Side-chain changes in a minibinder against a Didymodactylos carnosus C2 domain

A histidine on a loop, next to an arginine at the end of a strand, marked the site on the target, a C2 domain-containing protein from Didymodactylos carnosus. All structures were computed, and every statement about binding rests on a prediction, not a measurement.

Target sequence: MFCLEKCKQERKTHSIIYTMGRLTVEVLEGRHLKNEDIGGEDDAYVELWLLDDQKDKQRTKVVNNSNNPKWKETLVFDLGGKKYDYLQVAVYDKDPVGQDHIGSAKVDLKNVYGSGESIEWITLAPGAGGTAINGLIHLKMKYEN

Starting 72-residue binder: QEENSKFKYYVSKGKDQGNGETFTFFSLFEKEDGKWYHVLIIAIYANGKVKFSDETRFPISEIDLEDYSSSQ

The predicted pose of the binder on its target:
């Protein structure tokens, strides 16, 4: 006589491990992005990632010469069966020698997992512990399991 | 009838980073010398806290300005 309940439990757990999810993020636009350069407008792009080590980092194309850029660009993250708590966001101004940080955000993903879709305006904070608004970013997010 | 100085604002809702706190924000525009400018963003939280963007003004086309009105 052997235990069938342990075998059934393992197959149920094994099936959960193979379940995949996908997070689709459409970076729609920015508003009133802070301009650090005296010579004109921002050449802005957005970086997004889920992992703390940023190995999954993706970025938009640069929108030249605008403080209200319209990217309308879709980035896709394969979740590998995990539900991350936050989407991390950083916005940069590209210059000839590098880049300047405009602002950052952490976007809570609970609503997207619950409803499957969310469209949100997110404040961008300056660097560490920022208390000001360096602009806003408009994101449309979709979760599919 | 056209004016040299004219204000518009549009109201939207957003979420604060990290804590999910909602806020209402106003995008403020001023018409000066026949051109529209995005003047600032004012964010108002339920507890009465108010935050602003900096005072830097940016020109905006009428087509882009219409996008703000349709997002209400």
């Amino acid at each position: 006589m052997f235990c069938l309940e342990k075998c059934k439990q393992e197959r149920k757990t094994h099936s959960i491990i193979y379940t995949m999810g996908r997070l689709t993020v459409e970076v729609l636009e920015g508003r009133h992005l802070k301009n650090e350069d005296i010579g004109g407008e921002d050449d802005a792009y957005v970086e997004l990632w889920l992992l703390d080590d940023q190995k999954d980092k993706q970025r938009t194309k640069v929108v030249n010469n605008s403080n209200n850029p319209k990217w309308k660009e879709t980035l896709v993250f394969d979740l590998g069966g995990k539900k991350y708590d936050y989407l991390q966001v950083a916005v940069y101004d590209k210059d000839p020698v590098g880049q300047d940080h405009i602002g950052s955000a952490k976007v809570d993903l609970k609503n997207v997992y619950g409803s499957g879709e969310s469209i949100e305006w997110i404040t961008l904070a300056p660097g560490a512990g920022g208390t000001a608004i360096n602009g806003l970013i408009h994101l449309k997010m979709k979760y599919e399991n | 009838q056209e004016e040299n100085s004219k204000f518009k604002y549009y109201v939207s809702k957003g979420k604060d980073q990290g804590n999910g706190e909602t806020f209402t924000f106003f995008s403020l525009f001023e018409k000066e010398d026949g051109k529209w400018y995005h003047v600032l963003i004012i964010a108002i939280y339920a507890n009465g806290k108010v935050k602003f963007s900096d005072e830097t003004r940016f020109p905006i086309s009428e087509i882009d300005l219409e996008d703000y009105s349709s997002s209400q």

In the starting model, binder strand 3 and nearby loops surrounded that histidine, target H32, while strands 1 and 2 lay against target E120, W121, T123 and L136. Each round changed the parent, the best binder so far, and was judged against it.

Round 1. G18V, H38L and Y68D together were predicted to weaken binding. No reliable pose emerged. In the parent, loop residue G18 had shared a backbone hydrogen bond with target K106, while H38 and Y68 had hydrogen-bonded to target N68. Leucine cannot make such a side-chain bond, although no change could be singled out.

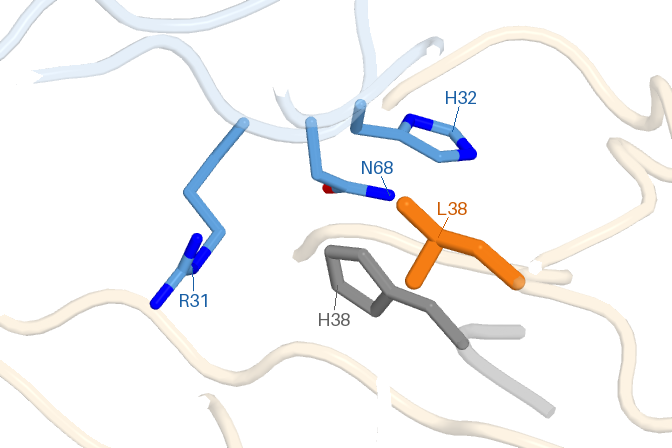
H38L beside target R31, H32 and N68, with the old side chain gray, the new one orange and target residues blue. The close-ups each come from a single predicted structure, whose polar contacts are dashed; the discussion ignores those that don't recur across predictions.

Round 2. H38D, on strand 3, was predicted to strengthen binding and became the parent. Aspartate kept the histidine's contacts with target H32 and N68, adding a hydrogen bond to H32 and a salt bridge to R31. A small acid probably suited this basic, polar patch, although binder D64 lost its salt bridge to target K70.

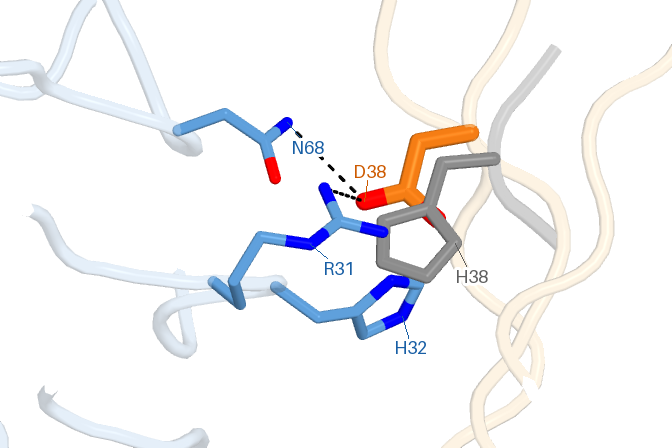
H38D with target R31, H32 and N68.

Round 3. Combining F29Y, S53V and F58K weakened predicted binding sharply. The binder could not be placed with confidence. F29 had rested against target R31, S53 against H32, and F58 against H32, N35 and N67. Losing the broad F58 ring was one plausible cause.

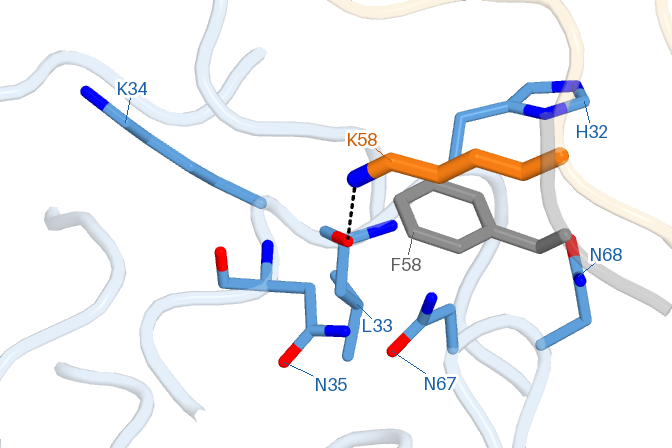
F58K with target H32, L33, K34, N35, N67 and N68.

Round 4. Weaker binding was predicted for K13Y, D16R and D67Q. The two strand 1 positions had little target contact before or after. Loop residue D67 had formed a salt bridge with target K70, which neutral glutamine only grazed, so the lost charge pair may have contributed.

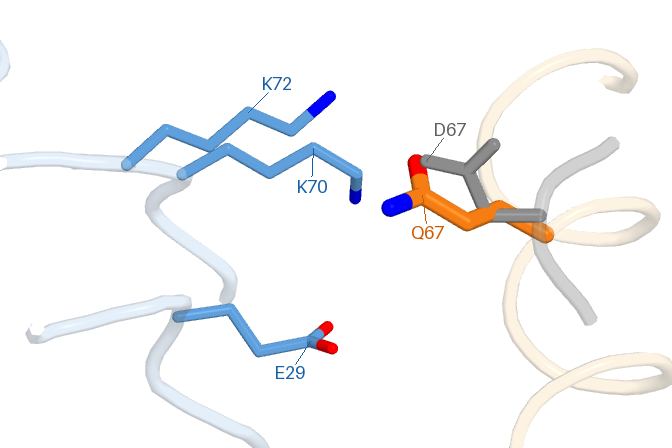
D67Q with target E29, K70 and K72.

Round 5. S12T, F25V and D38H were predicted to weaken binding greatly. No credible pose remained. S12 had been marginal, but F25 had covered target W121 and L136, and restoring H38 undid the favorable change of round 2.

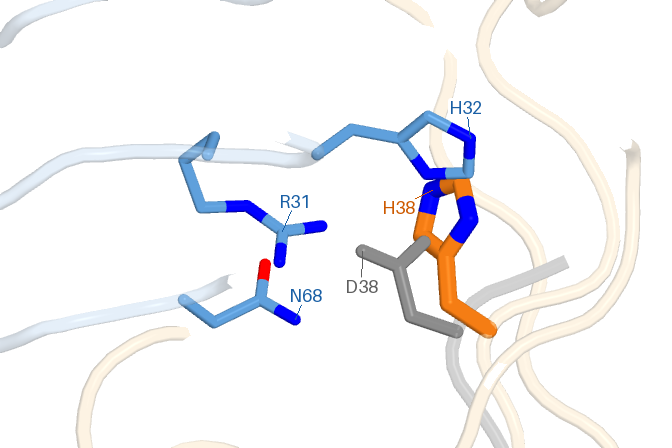
D38H, laid onto the parent's pose, with target R31, H32 and N68.

Round 6. I41V alone, on strand 3, weakened predicted binding. Valine still met target R31 and H32 but no longer reached L136, and binder T56 lost its backbone hydrogen bond to H32. The position apparently needed a longer hydrophobic side chain.

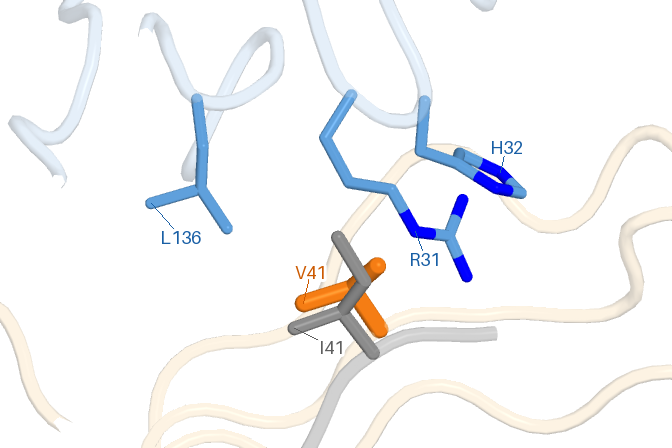
I41V with target R31, H32 and L136.

Round 7. With S12N, L40Y and Y68H, predicted binding was essentially unchanged, and the parent was kept. N12 and H68 hydrogen-bonded to target R31, while position 40 stayed peripheral. These gains may have been offset by the loss of the Y68 bond to target E29 and the D38 salt bridge to R31.

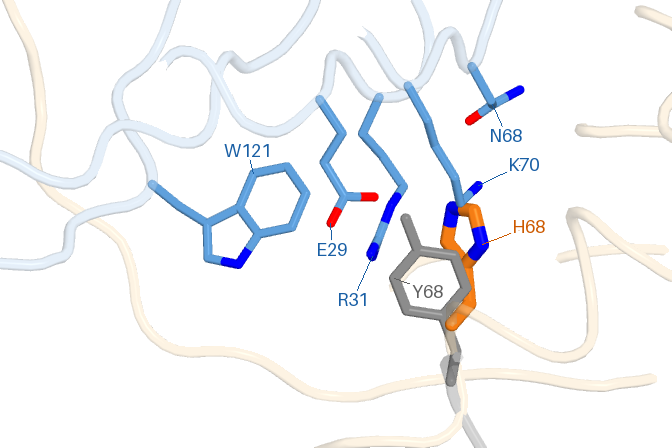
Y68H with target E29, R31, N68, K70 and W121.

Round 8. F25V by itself was predicted to weaken binding severely. The model yielded no dependable pose, showing that this strand 2 change could suffice to explain round 5. Valine was presumably too small to cover target W121 and L136 as phenylalanine had.

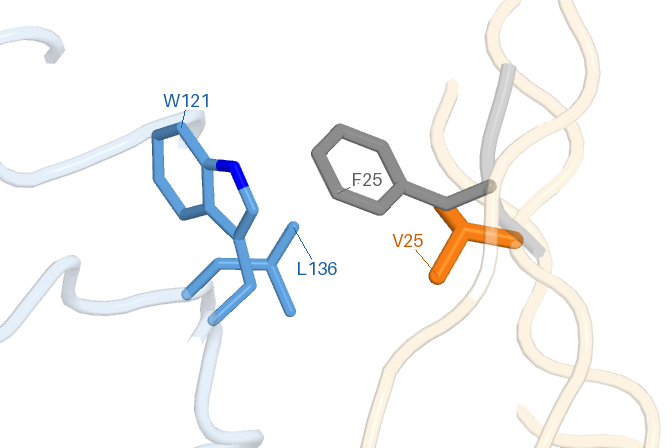
F25V with target W121 and L136.

Round 9. Predicted binding was much weaker after S12R, F29H and F52E. The placement again became uncertain. F29 had leaned on target R31, whereas S12 and F52 had only brushed the target. Putting a charge at strand 4 position 52 might have disturbed the binder's fold, but the contacts could not establish this.

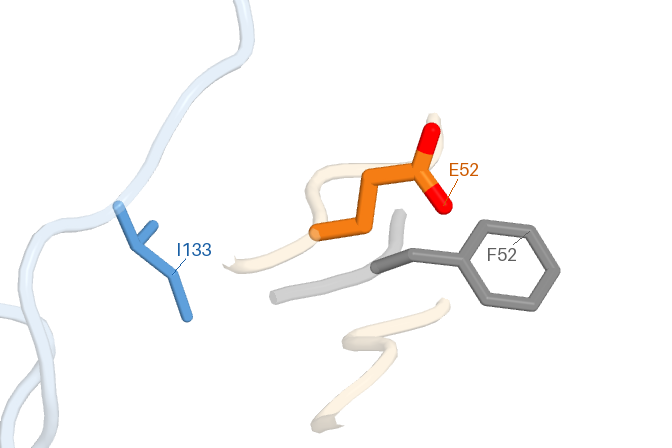
F52E with target I133.

Round 10. F25L, K51Q and I60Y were predicted to weaken binding. The pose shifted, with L25 retaining target W121 but losing L136, and Q51 drawing back from I133. Y60 gained hydrogen bonds to target E29 and R31, yet binder K15 lost its salt bridge to E120. The result was consistent with a need for phenylalanine's reach at position 25.

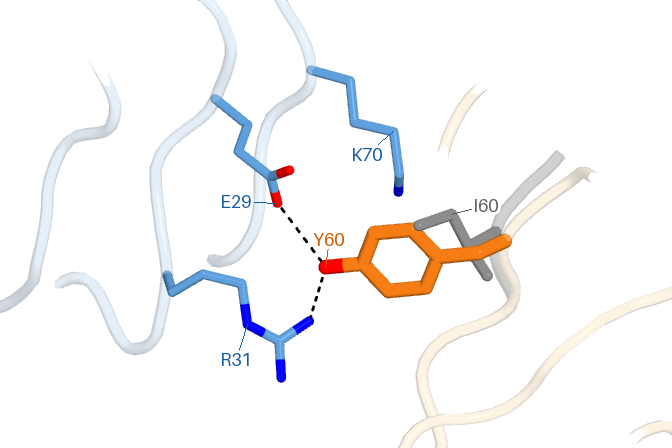
I60Y, with the old binder laid onto the new pose, beside target E29, R31 and K70.

Round 11. A large loss of predicted binding followed T56S, D64E and Y68E. No trustworthy pose was obtained. The T56 backbone had bonded to target H32, helix residue D64 had touched K70, and Y68 had contacted E29 and R31. Glutamate at position 68 may have been repelled by target E29.

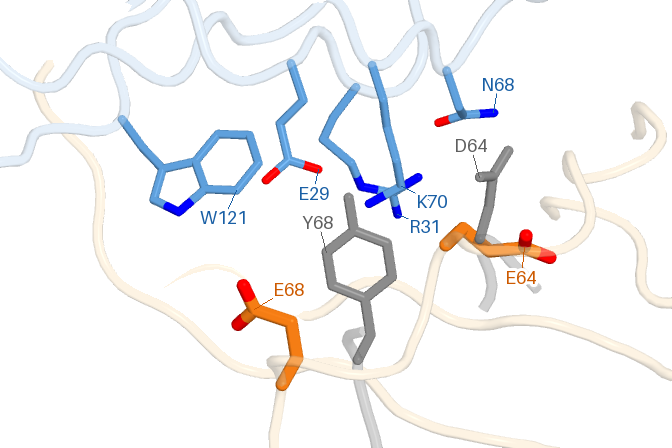
Y68E and D64E, laid onto the parent's pose, with target E29, R31, N68, K70 and W121.

Round 12. K15R, Q17S and I41L were predicted to strengthen binding, and all were carried forward. R15 preserved the salt bridge to target E120 and the backbone pairing with W121 and T123, while L41 still spanned R31, H32 and L136. Loop residue S17 added hydrogen bonds to target T123 through its hydroxyl, a plausible but unisolated source of the gain.

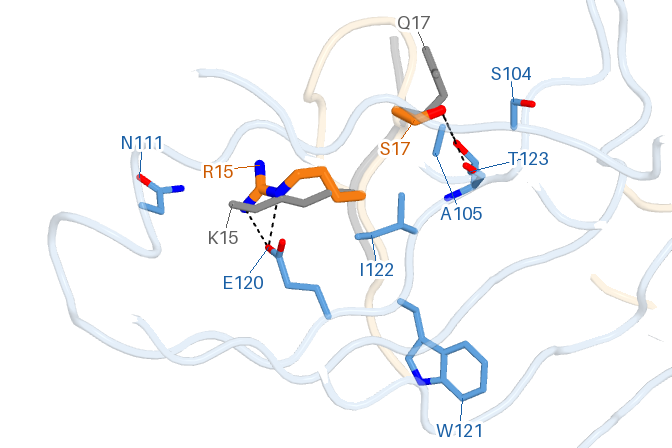
Q17S and K15R with target S104, A105, N111, E120, W121, I122 and T123.

Round 13. D16N, S27I and F52I weakened predicted binding considerably. I27 traded a hydrogen bond to target R31 for packing, and position 52 lost the backbone bond to I133 seen in this parent. N16 bonded to target T123, but binder R15 and S17 lost backbone bonds there, suggesting a loosened strand pairing.

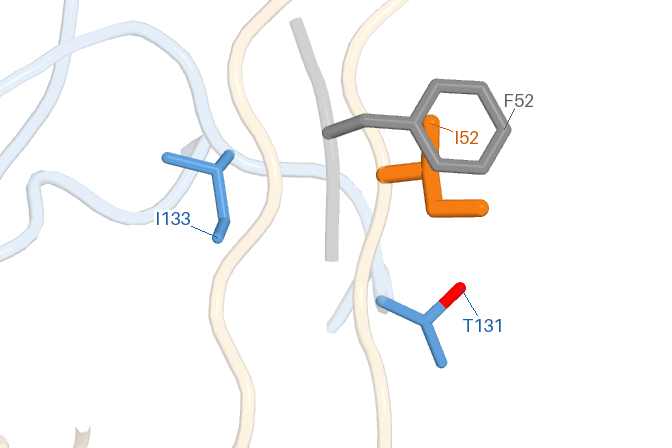
F52I with target T131 and I133.

Round 14. Stronger binding was predicted for L40E, T56S and S61P, and this variant became the parent. Positions 40 and 56 only skimmed target H32 before and after, and position 61 made no lasting contact. Elsewhere, binder Y10 gained a hydrogen bond to target W121. The changed residues' own contacts did not explain the improvement.

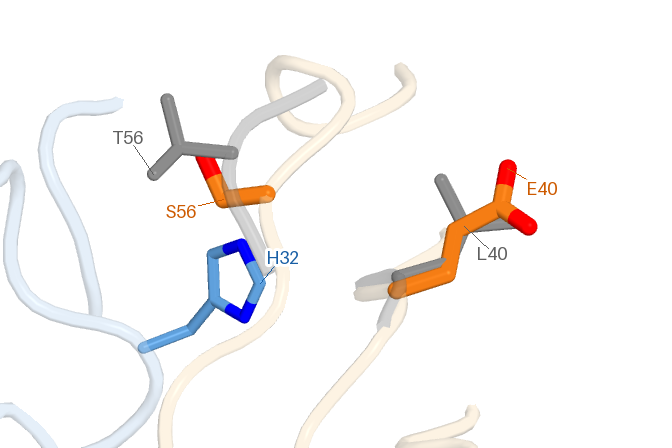
T56S and L40E with target H32.

Round 15. K51E, F58K and I60D were predicted to weaken binding markedly. E51 lost the lysine's hydrogen bond to the target T131 backbone and most of its contact with I133. K58 left the surface formed by target H32, N35 and N67. New hydrogen bonds from D60 to target S66 and N68 apparently did not compensate.

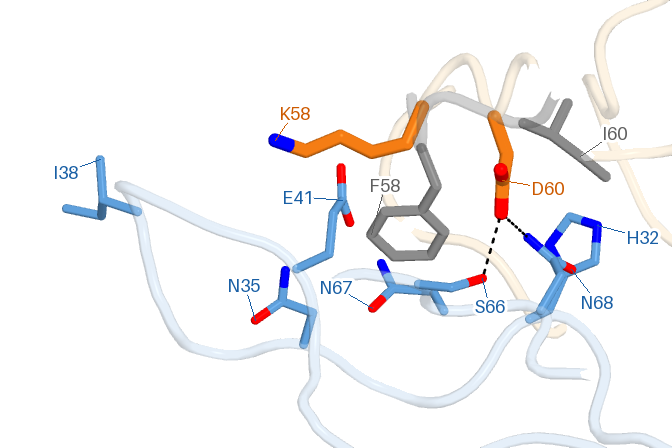
F58K and I60D with target H32, N35, I38, E41, S66, N67 and N68.

Round 16. G18S, S56G and F58R together weakened predicted binding. Positions 18 and 56 had offered little contact. R58 kept target N67 and bonded to the L33 backbone, but gave up H32 and N35, while binder D38 lost target N68. As with lysine, a flexible cation seemed a poor substitute for the ring.

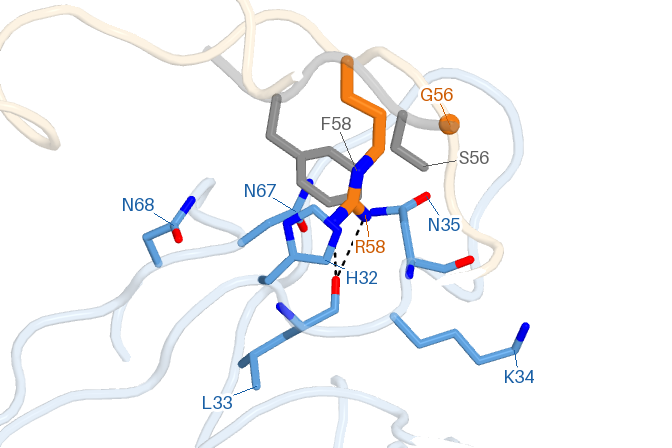
F58R and S56G with target H32, L33, K34, N35, N67 and N68.

Round 17. Y10F, L41N and D64W were predicted to leave binding far weaker. Without its hydroxyl, F10 lost target W121. Polar N41 abandoned target H32 and L136, and W64 touched K70 without the former salt bridge. Each change removed an interaction, so their shares were unresolved.

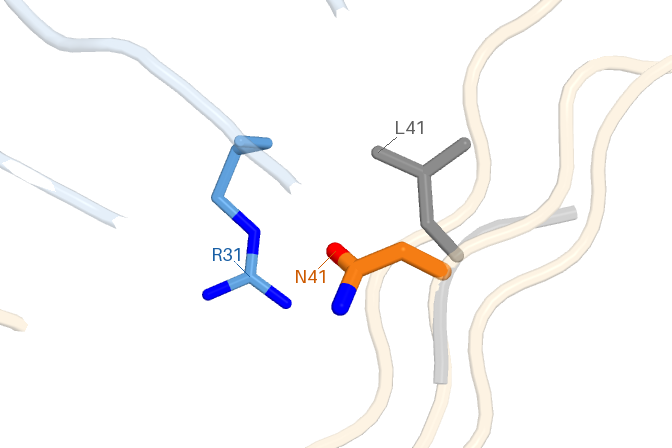
L41N, with the old binder laid onto the new pose, beside target R31.

Round 18. S17A, L41S and A43L weakened predicted binding. A17 kept its backbone bond to target T123 but lacked the hydroxyl bonds. S41 hydrogen-bonded to target R31 and H32 while relinquishing L136, which L43 now touched. That replacement contact apparently did not make up for the losses.

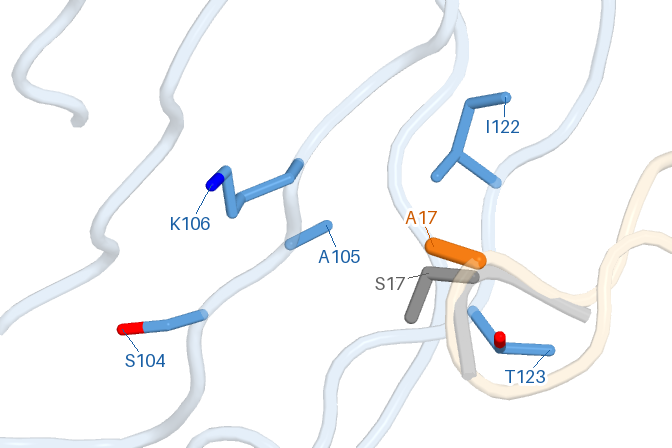
S17A with target S104, A105, K106, I122 and T123.

The best design was that of round 14, carrying K15R, Q17S, H38D, L40E, I41L, T56S and S61P. It had a confidently modelled interface and was predicted to bind far more strongly than the starting binder.

Final binder sequence: QEENSKFKYYVSKGRDSGNGETFTFFSLFEKEDGKWYDVELIAIYANGKVKFSDESRFPIPEIDLEDYSSSQ

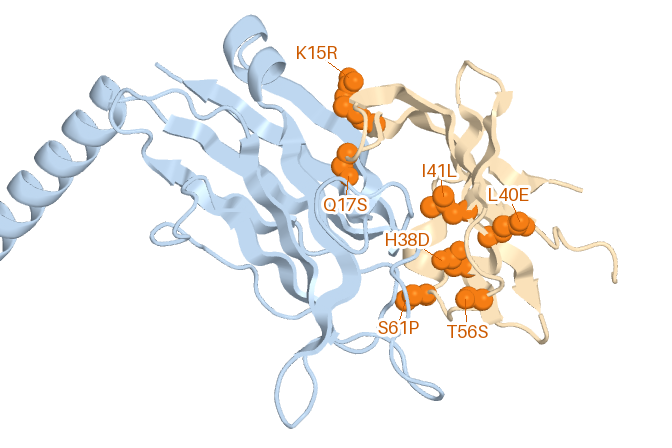
The final complex, with the target pale blue, the binder pale orange and side chains that differ from the start as orange spheres.

The predictions favored a hydrophobic center with polar anchors around it. Single changes gave the firmest evidence: phenylalanine at binder position 25 over target W121 and L136, a hydrophobic side chain longer than valine at 41 between H32 and L136, and aspartate at 38. In the final model, D38 hydrogen-bonded to target H32 and N68 without its earlier salt bridge to R31.

Grouped changes gave weaker support for an aromatic binder residue 58 against target H32, N35 and N67, serine at 17 beside T123, tyrosine at 10 beside W121, and lysine at 51 along I133. The favored models also kept a basic residue 15 paired with target E120 and backbone pairing along W121 and T123. The predictions argued against shrinking binder positions 25 or 41 and, more tentatively, against polar residues at 41, cations at 58 and acids at 68.